# Mutations at the interface of a nanobody with YoeB

The target was the bacterial putative mRNA interferase YoeB.

Target sequence: MTNSHKWTRIAWSDYQYWCYRSRKTQIFINQLIKNAEKTPTNGLGKPEKLVGSLTGLWSRKIDTTNRLIYAVKEGHLIIISCRYHLKPRVSFMSPPRFRN

Starting nanobody, numbered sequentially along the chain: QVQLVETGGGLVQPGGSLRLSCAASGFIRNTLGDGWARQVPGKGLEWVSRIIDDLGEEYQDSVKGRFTISRDNAKSTVYLQMNSLKPEDTAVYYCAKLVPAGGALQLLWGQGTQVTVSS

Structure prediction before any mutation:
């Protein structure tokens, strides 16, 4: 079965942002996606399985500030975001009044 | 500042049903996904269900087949239909939206609504 990928609307907008702002970043995102298609949970960009509200999704490092977030589906990837970093795990897991 | 408000909680007998609603007080741009989490008494917060464009609806194993997430984008409203409720579903239910803010992905949370499943 051939691996492929699909973009969410916001992920595609993020990718277009990089196409206009940084060719190096765009090229690296392409390399991350190609690697993730071949080995979804291992390889380039320090793949990390997410927890909390993002449980079951994966993250790969684009740079110090930005992450590739994706879901692994049978036969393809769904690219959910390729811009912005993730806040610490605690802030993604709890309402503000429980995080203090 | 946009606020999320949950409604539809309450007391129900085992096997019963409830429909939770989560409405935003204003417009939210660039939402990556919508979801529900719950705080079960004596336990931490756990995710229940989420909906992400092009990924579809996802559920925690313990609620699959019983709970259904949906949304009405025109009204900025997310729903959780809960059927065949069990006492272990007793919790405060929170809606959440994953949004970019301040250069990071963050969760915007509602205030919570109590669901109690008891004889």

All structures and binding effects described here were predicted by computation, and none was measured in the laboratory.

## CDR1 and CDR2 at the target's N-terminal segment

Trial 1 introduced Thr31Phe in CDR1, and the predicted effect was strongly positive. Both side chains only grazed target Ile10, so direct contact did not explain the gain. Elsewhere, binder Trp47, Ile52 and Asp53 gained contacts with target Ser53, Ile78 and Thr8, respectively, while binder Asp54 and Leu55 lost some of theirs. The larger ring may have acted indirectly, by resettling its neighbours. This design became the baseline.

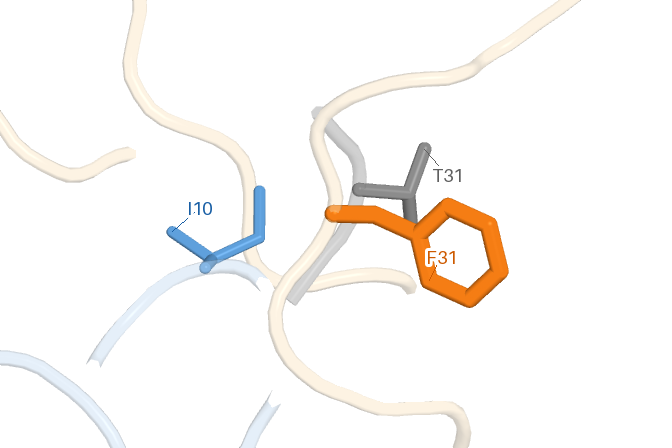
Thr31Phe beside target Ile10, with the old side chain in gray, the new one in orange and the target in blue. The close-ups each come from a single predicted structure, whose polar contacts are dashed; some don't hold up in repeat predictions, and the text doesn't count them.

In trial 2, Phe31Val was predicted to weaken binding. Valine kept the marginal contact with target Ile10, but binder Ile52 left target Ile78, and binder Asp53 lost its contact with target Thr8 and its hydrogen bond to the backbone of target Arg9. This partial reversal also suggested an indirect role for position 31, and phenylalanine was retained.

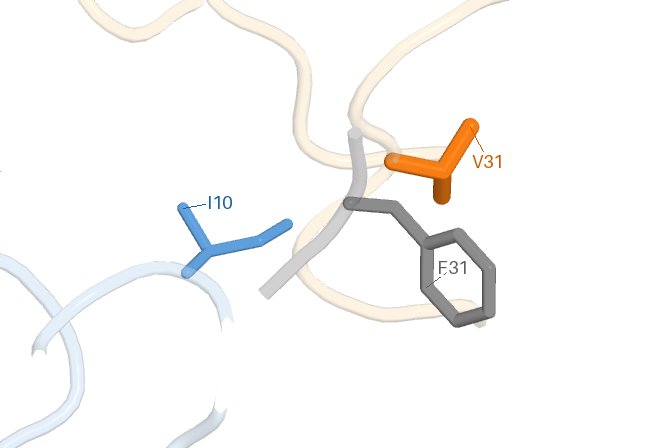
Phe31Val beside target Ile10.

Trial 3 made Leu32Gly in CDR1, which left predicted binding about the same. Leucine had rested against target Ile10, Ile80 and Ser81, whereas glycine only skimmed Thr8, Ile10 and Ile80. The leucine's hydrophobic packing apparently contributed little net benefit in this design. The baseline stood.

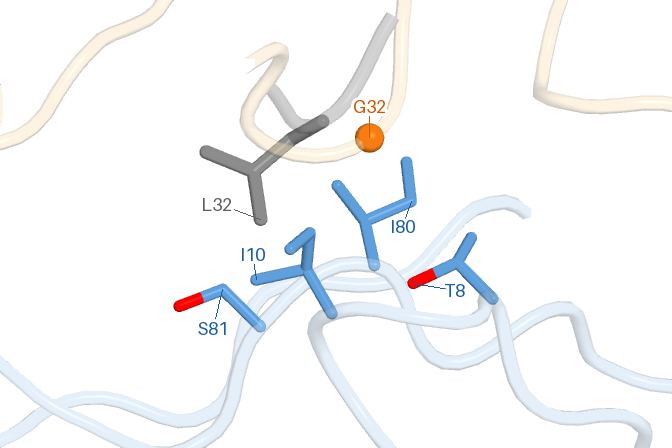
Leu32Gly with target Thr8, Ile10, Ile80 and Ser81.

Trial 4 placed Leu55Phe in CDR2, with a negative predicted effect. The ring kept leucine's contacts with target Lys6, Thr8 and Ile78 and also reached Trp7, but binder Ile52 lost contact with target Ile78. The added bulk may have disturbed neighbouring packing, and the mutation was dropped.

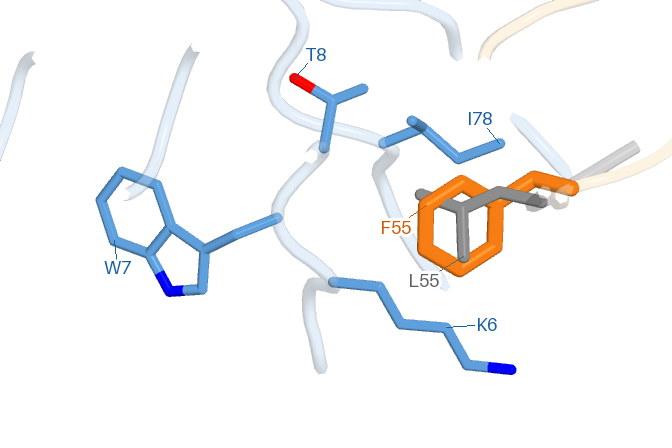
Leu55Phe with target Lys6, Trp7, Thr8 and Ile78.

For Leu32Ile in trial 5, the predicted effect was roughly neutral. The β-branched isoleucine held on to target Ile10 but not Ile80 or Ser81, and binder Pro100 and Leu105 lost their packing against target Tyr84. These losses appeared tolerable here, though the mutation was not adopted.

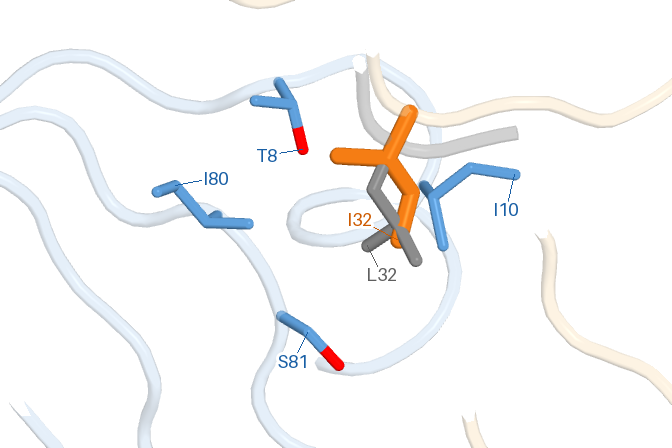
Leu32Ile with target Thr8, Ile10, Ile80 and Ser81.

In trial 6, the CDR2 mutation Asp53Tyr was predicted to weaken binding greatly. Aspartate had lain against target Thr8 and Arg9, forming a hydrogen bond to the arginine's backbone and a salt bridge to its side chain. The tyrosine variant could not be placed reliably on the target, so its contacts were unknown. A bulky, uncharged ring was probably a poor substitute at this polar site. Aspartate stayed.

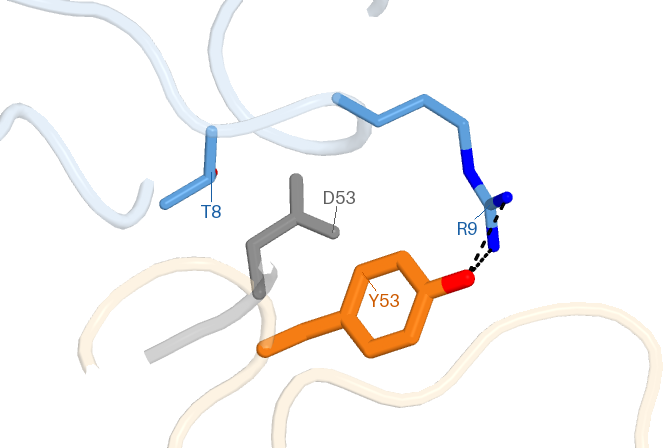
Asp53Tyr with target Thr8 and Arg9.

## CDR3 and the other binding loops

Trial 7 combined Glu58Tyr in CDR2 with Leu98Tyr and Leu107Thr in CDR3, and the result was expected to be a weaker binder. Binder Tyr58 replaced a salt bridge to target Lys73 with packing against Lys73 and Ile78. Binder Tyr98 met target Leu54 more fully than leucine had. Position 107 gave up target Ser91 and Phe92 for a hydrogen bond to target Ser53. The whole nanobody also shifted, losing some framework contacts, so no single mutation could be blamed. None was kept.

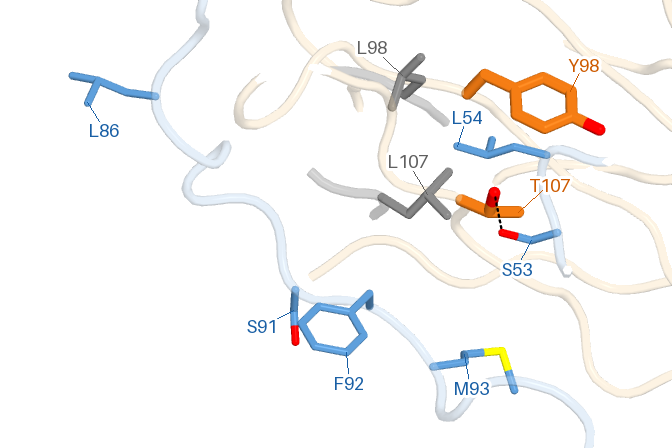
Leu107Thr and Leu98Tyr with target Ser53, Leu54, Leu86, Ser91, Phe92 and Met93.

Trial 8 joined Leu55Val and Glu57Lys in CDR2 with Ala104Leu in CDR3, and the predicted effect was negative. The shorter Val55 still reached target Ile78 but no longer Lys6 or Thr8. Binder Lys57 put a positive charge near target Lys73, although their contact was faint, and binder Leu104 added target His85 to an existing contact with Lys87. Lost packing or charge repulsion could have contributed, but the effects were not separated. The baseline was unchanged.

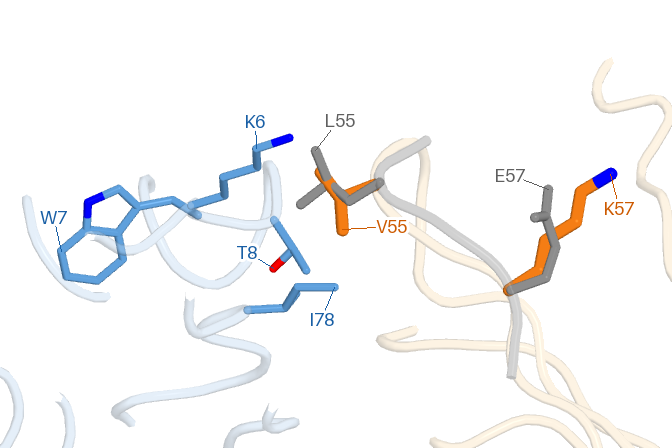
Leu55Val and Glu57Lys with target Lys6, Trp7, Thr8 and Ile78.

In trial 9, Gly33Ser in CDR1 was predicted to strengthen binding. Neither residue made a persistent contact with the target. In CDR3, binder Pro100 gained target Ile10, while binder Leu107 lost target Phe92. Serine is less flexible than glycine and may have steadied the loop, but the contacts gave no clear explanation. Ser33 entered the baseline.

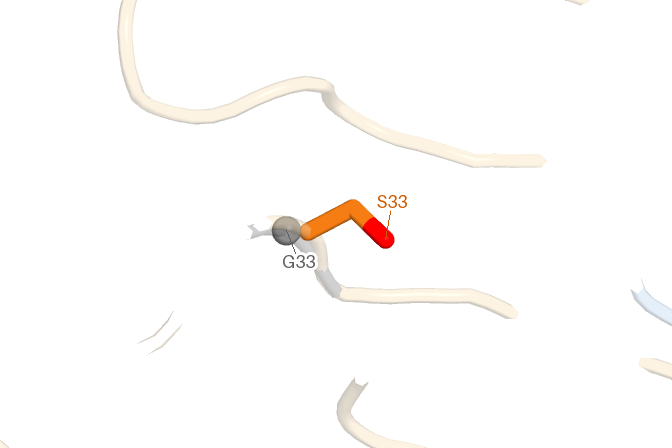
Gly33Ser, with no target residue near enough to be drawn.

Trial 10 changed all three loops with Phe31Val, Asp53Glu and Leu105Ile, giving a design expected to be a stronger binder. Binder Val31 remained at the fringe of target Ile10. Binder Glu53 preserved the packing against target Thr8 and Arg9 and the hydrogen bond to the Arg9 backbone, though not the salt bridge. Like leucine, binder Ile105 sat against target Tyr84 and Leu86 and formed main-chain hydrogen bonds with His85 and Lys87. Elsewhere, binder Arg50 gained a hydrogen bond to the backbone of target Leu54.

All three mutations were carried forward, with none individually credited. Phe31Val alone had been unfavourable in trial 2, so its cost was presumably offset or altered in the new sequence.

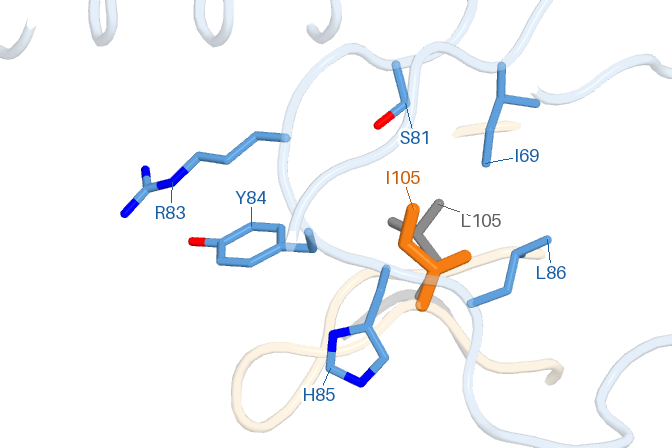
Leu105Ile with target Ile69, Ser81, Arg83, Tyr84, His85 and Leu86.

## Around target Ile10 and the Ser53–Leu57 loop

Trial 11 repeated Leu32Ile on the new baseline, and the predicted effect was negative. Leucine had contacted target Ile10 and Ser81, whereas isoleucine contacted Thr8, Ile10 and Ile80. Binder Arg50 lost its bond to target Leu54, and binder Pro100 parted from target Tyr84. Because the same mutation had been neutral in trial 5, its effect seemed to depend on the surrounding sequence. Leucine remained.

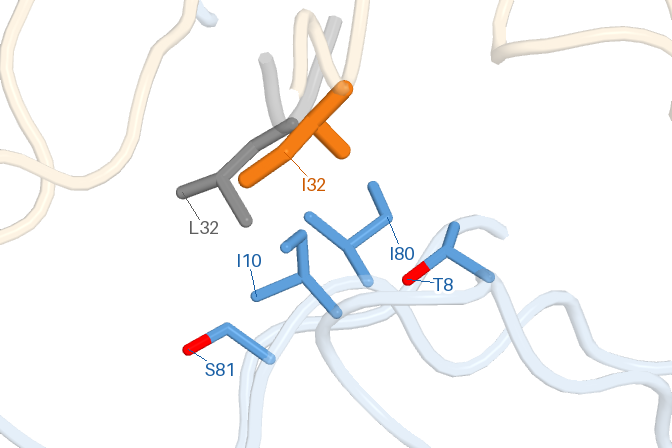
Leu32Ile among target Thr8, Ile10, Ile80 and Ser81.

In trial 12, Arg50Val and Glu53Trp in CDR2, together with Ala104Ile in CDR3, were predicted to weaken binding substantially. Binder Arg50 had donated hydrogen bonds to the backbone of target Leu54 and Thr55 and leaned on Leu57. Valine, whose side chain has no donor, simply touched target Thr55. Binder Trp53 lost the bond to target Arg9, binder Ile104 lost contact with target His85, and the nanobody shifted. The missing hydrogen bonds were a plausible cause, although no mutation was isolated. The set was discarded.

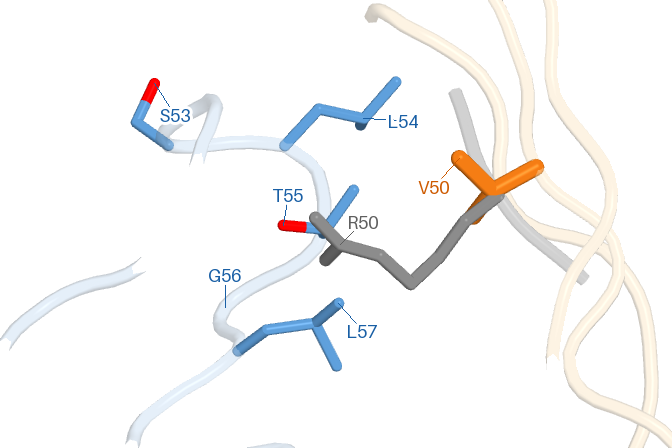
Arg50Val with target Ser53, Leu54, Thr55, Gly56 and Leu57.

The Leu32Pro variant of trial 13 was expected to be a much weaker binder. Proline exchanged target Ser81 for Thr8 and Ile80 while keeping Ile10, and binder Pro100 and Ile105 both lost target Tyr84. Similar losses at Tyr84 had been tolerated in trial 5, so contacts alone did not explain the size of the effect. Proline's constrained backbone and missing amide hydrogen may have distorted CDR1. It was not adopted.

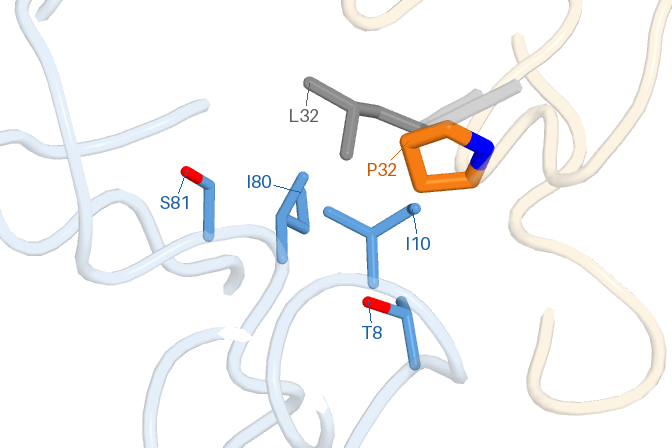
Leu32Pro with target Thr8, Ile10, Ile80 and Ser81.

## Side chains facing target Tyr84, Lys73 and Arg9

Trial 14 introduced Ile105Gln in CDR3, with a negative predicted effect. Glutamine kept the packing against target Tyr84 and Leu86 and the main-chain bonds to His85 and Lys87. It also added hydrogen bonds to target Ser81 and the Arg83 backbone. These may not have repaid the cost of removing a polar amide from water at a site that suited leucine and isoleucine. The baseline kept Ile105.

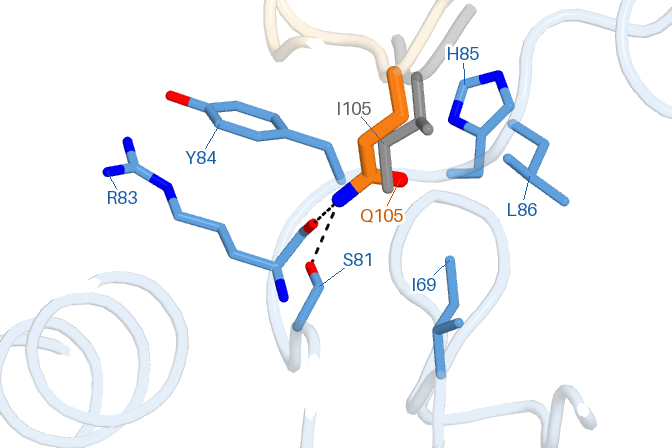
Ile105Gln with target Ile69, Ser81, Arg83, Tyr84, His85 and Leu86.

In trial 15, Glu58Asp in CDR2 made little difference to predicted binding. In this baseline, glutamate only brushed target Gly56, Leu57 and Ala71 through Lys73, and the shorter aspartate stayed loosely near Lys73 alone. Binder Arg50 lost its bond to target Leu54 without evident cost. Side-chain length seemed unimportant for an acid at this edge, and Glu58 was left in place.

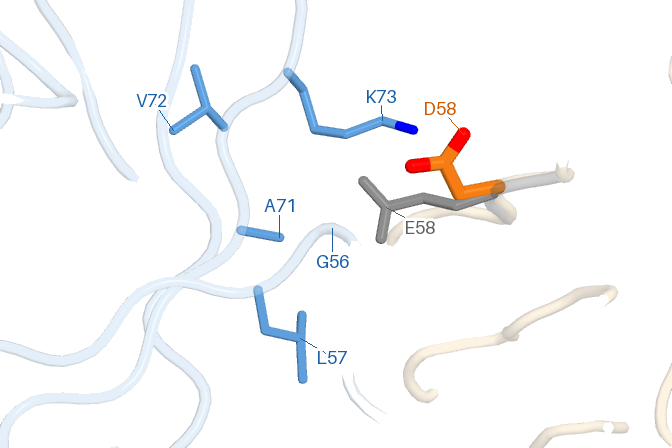
Glu58Asp with target Gly56, Leu57, Ala71, Val72 and Lys73.

For Glu53Tyr in trial 16, the predicted effect was strongly negative. Tyrosine still lay against target Arg9 but lost the hydrogen bond to its backbone and the contact with target Thr8. Nearby, binder Leu55 lost target Lys6. As in trial 6, an aromatic ring appeared unable to replace the carboxylate, and the baseline stood.

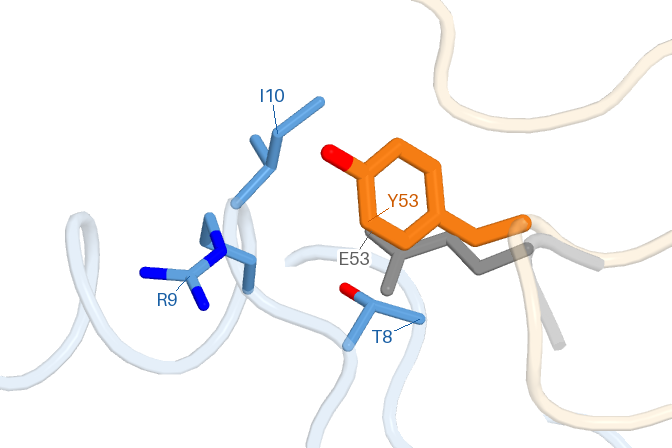
Glu53Tyr with target Thr8, Arg9 and Ile10.

In trial 17, Glu53Leu was predicted to weaken binding sharply. Leucine settled against target Thr8 and Ile10, abandoning Arg9 and its backbone hydrogen bond. Binder Ile52, Leu55 and Glu57 also lost contacts with target Ile78, Lys6 and Lys73, respectively. Since leucine is much smaller than tyrosine, loss of the acidic, hydrogen-bonding group was a likelier shared cause than bulk alone. Glu53 was retained.

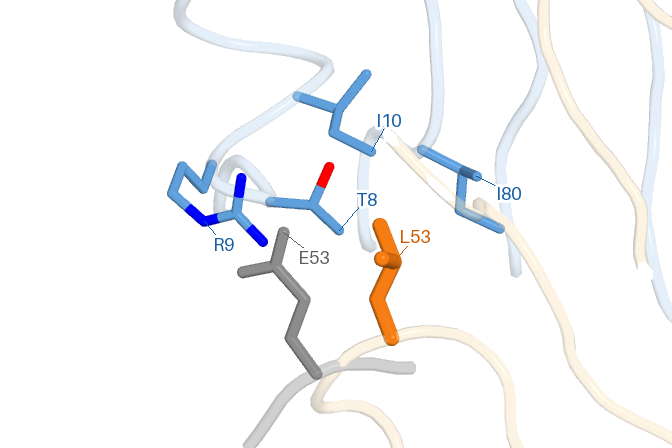
Glu53Leu with target Thr8, Arg9, Ile10 and Ile80.

## The whole interface

The best design overall came from trial 10. It differed from the start by Thr31Val, Gly33Ser, Asp53Glu and Leu105Ile, had a confidently modelled interface, and was expected to be a much stronger binder than the starting nanobody.

Final sequence: QVQLVETGGGLVQPGGSLRLSCAASGFIRNVLSDGWARQVPGKGLEWVSRIIEDLGEEYQDSVKGRFTISRDNAKSTVYLQMNSLKPEDTAVYYCAKLVPAGGAIQLLWGQGTQVTVSS

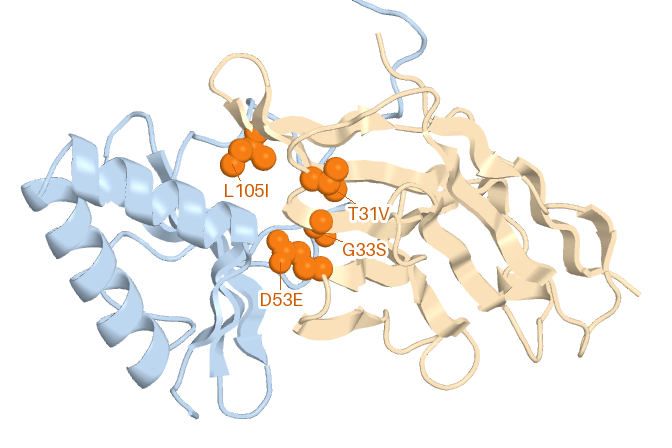
The final complex, with the target in pale blue, the binder in pale orange and the side chains that differ from the start as orange spheres.

The predictions most clearly favoured an acidic residue at binder position 53, able to accept a hydrogen bond from the backbone of target Arg9. At position 105 they favoured leucine or isoleucine against target Tyr84 and Leu86, with the main chain bonded to His85 and Lys87. Leucine was preferred at position 55, beside target Lys6, Thr8 and Ile78. Binder Arg50 supplied hydrogen bonds to the target backbone around Thr55, although it was only replaced alongside other mutations. Framework residues Leu45, Trp47, Tyr94 and Trp109 covered target Ser53, Thr55 and Pro95 but were never varied.

In CDR1, the predictions favoured serine over glycine at position 33, while the effects at positions 31 and 32 appeared to depend on the rest of the sequence. They argued against proline at 32, aromatic or aliphatic residues at 53, phenylalanine at 55 and glutamine at 105, even where the new side chain added contacts with the target.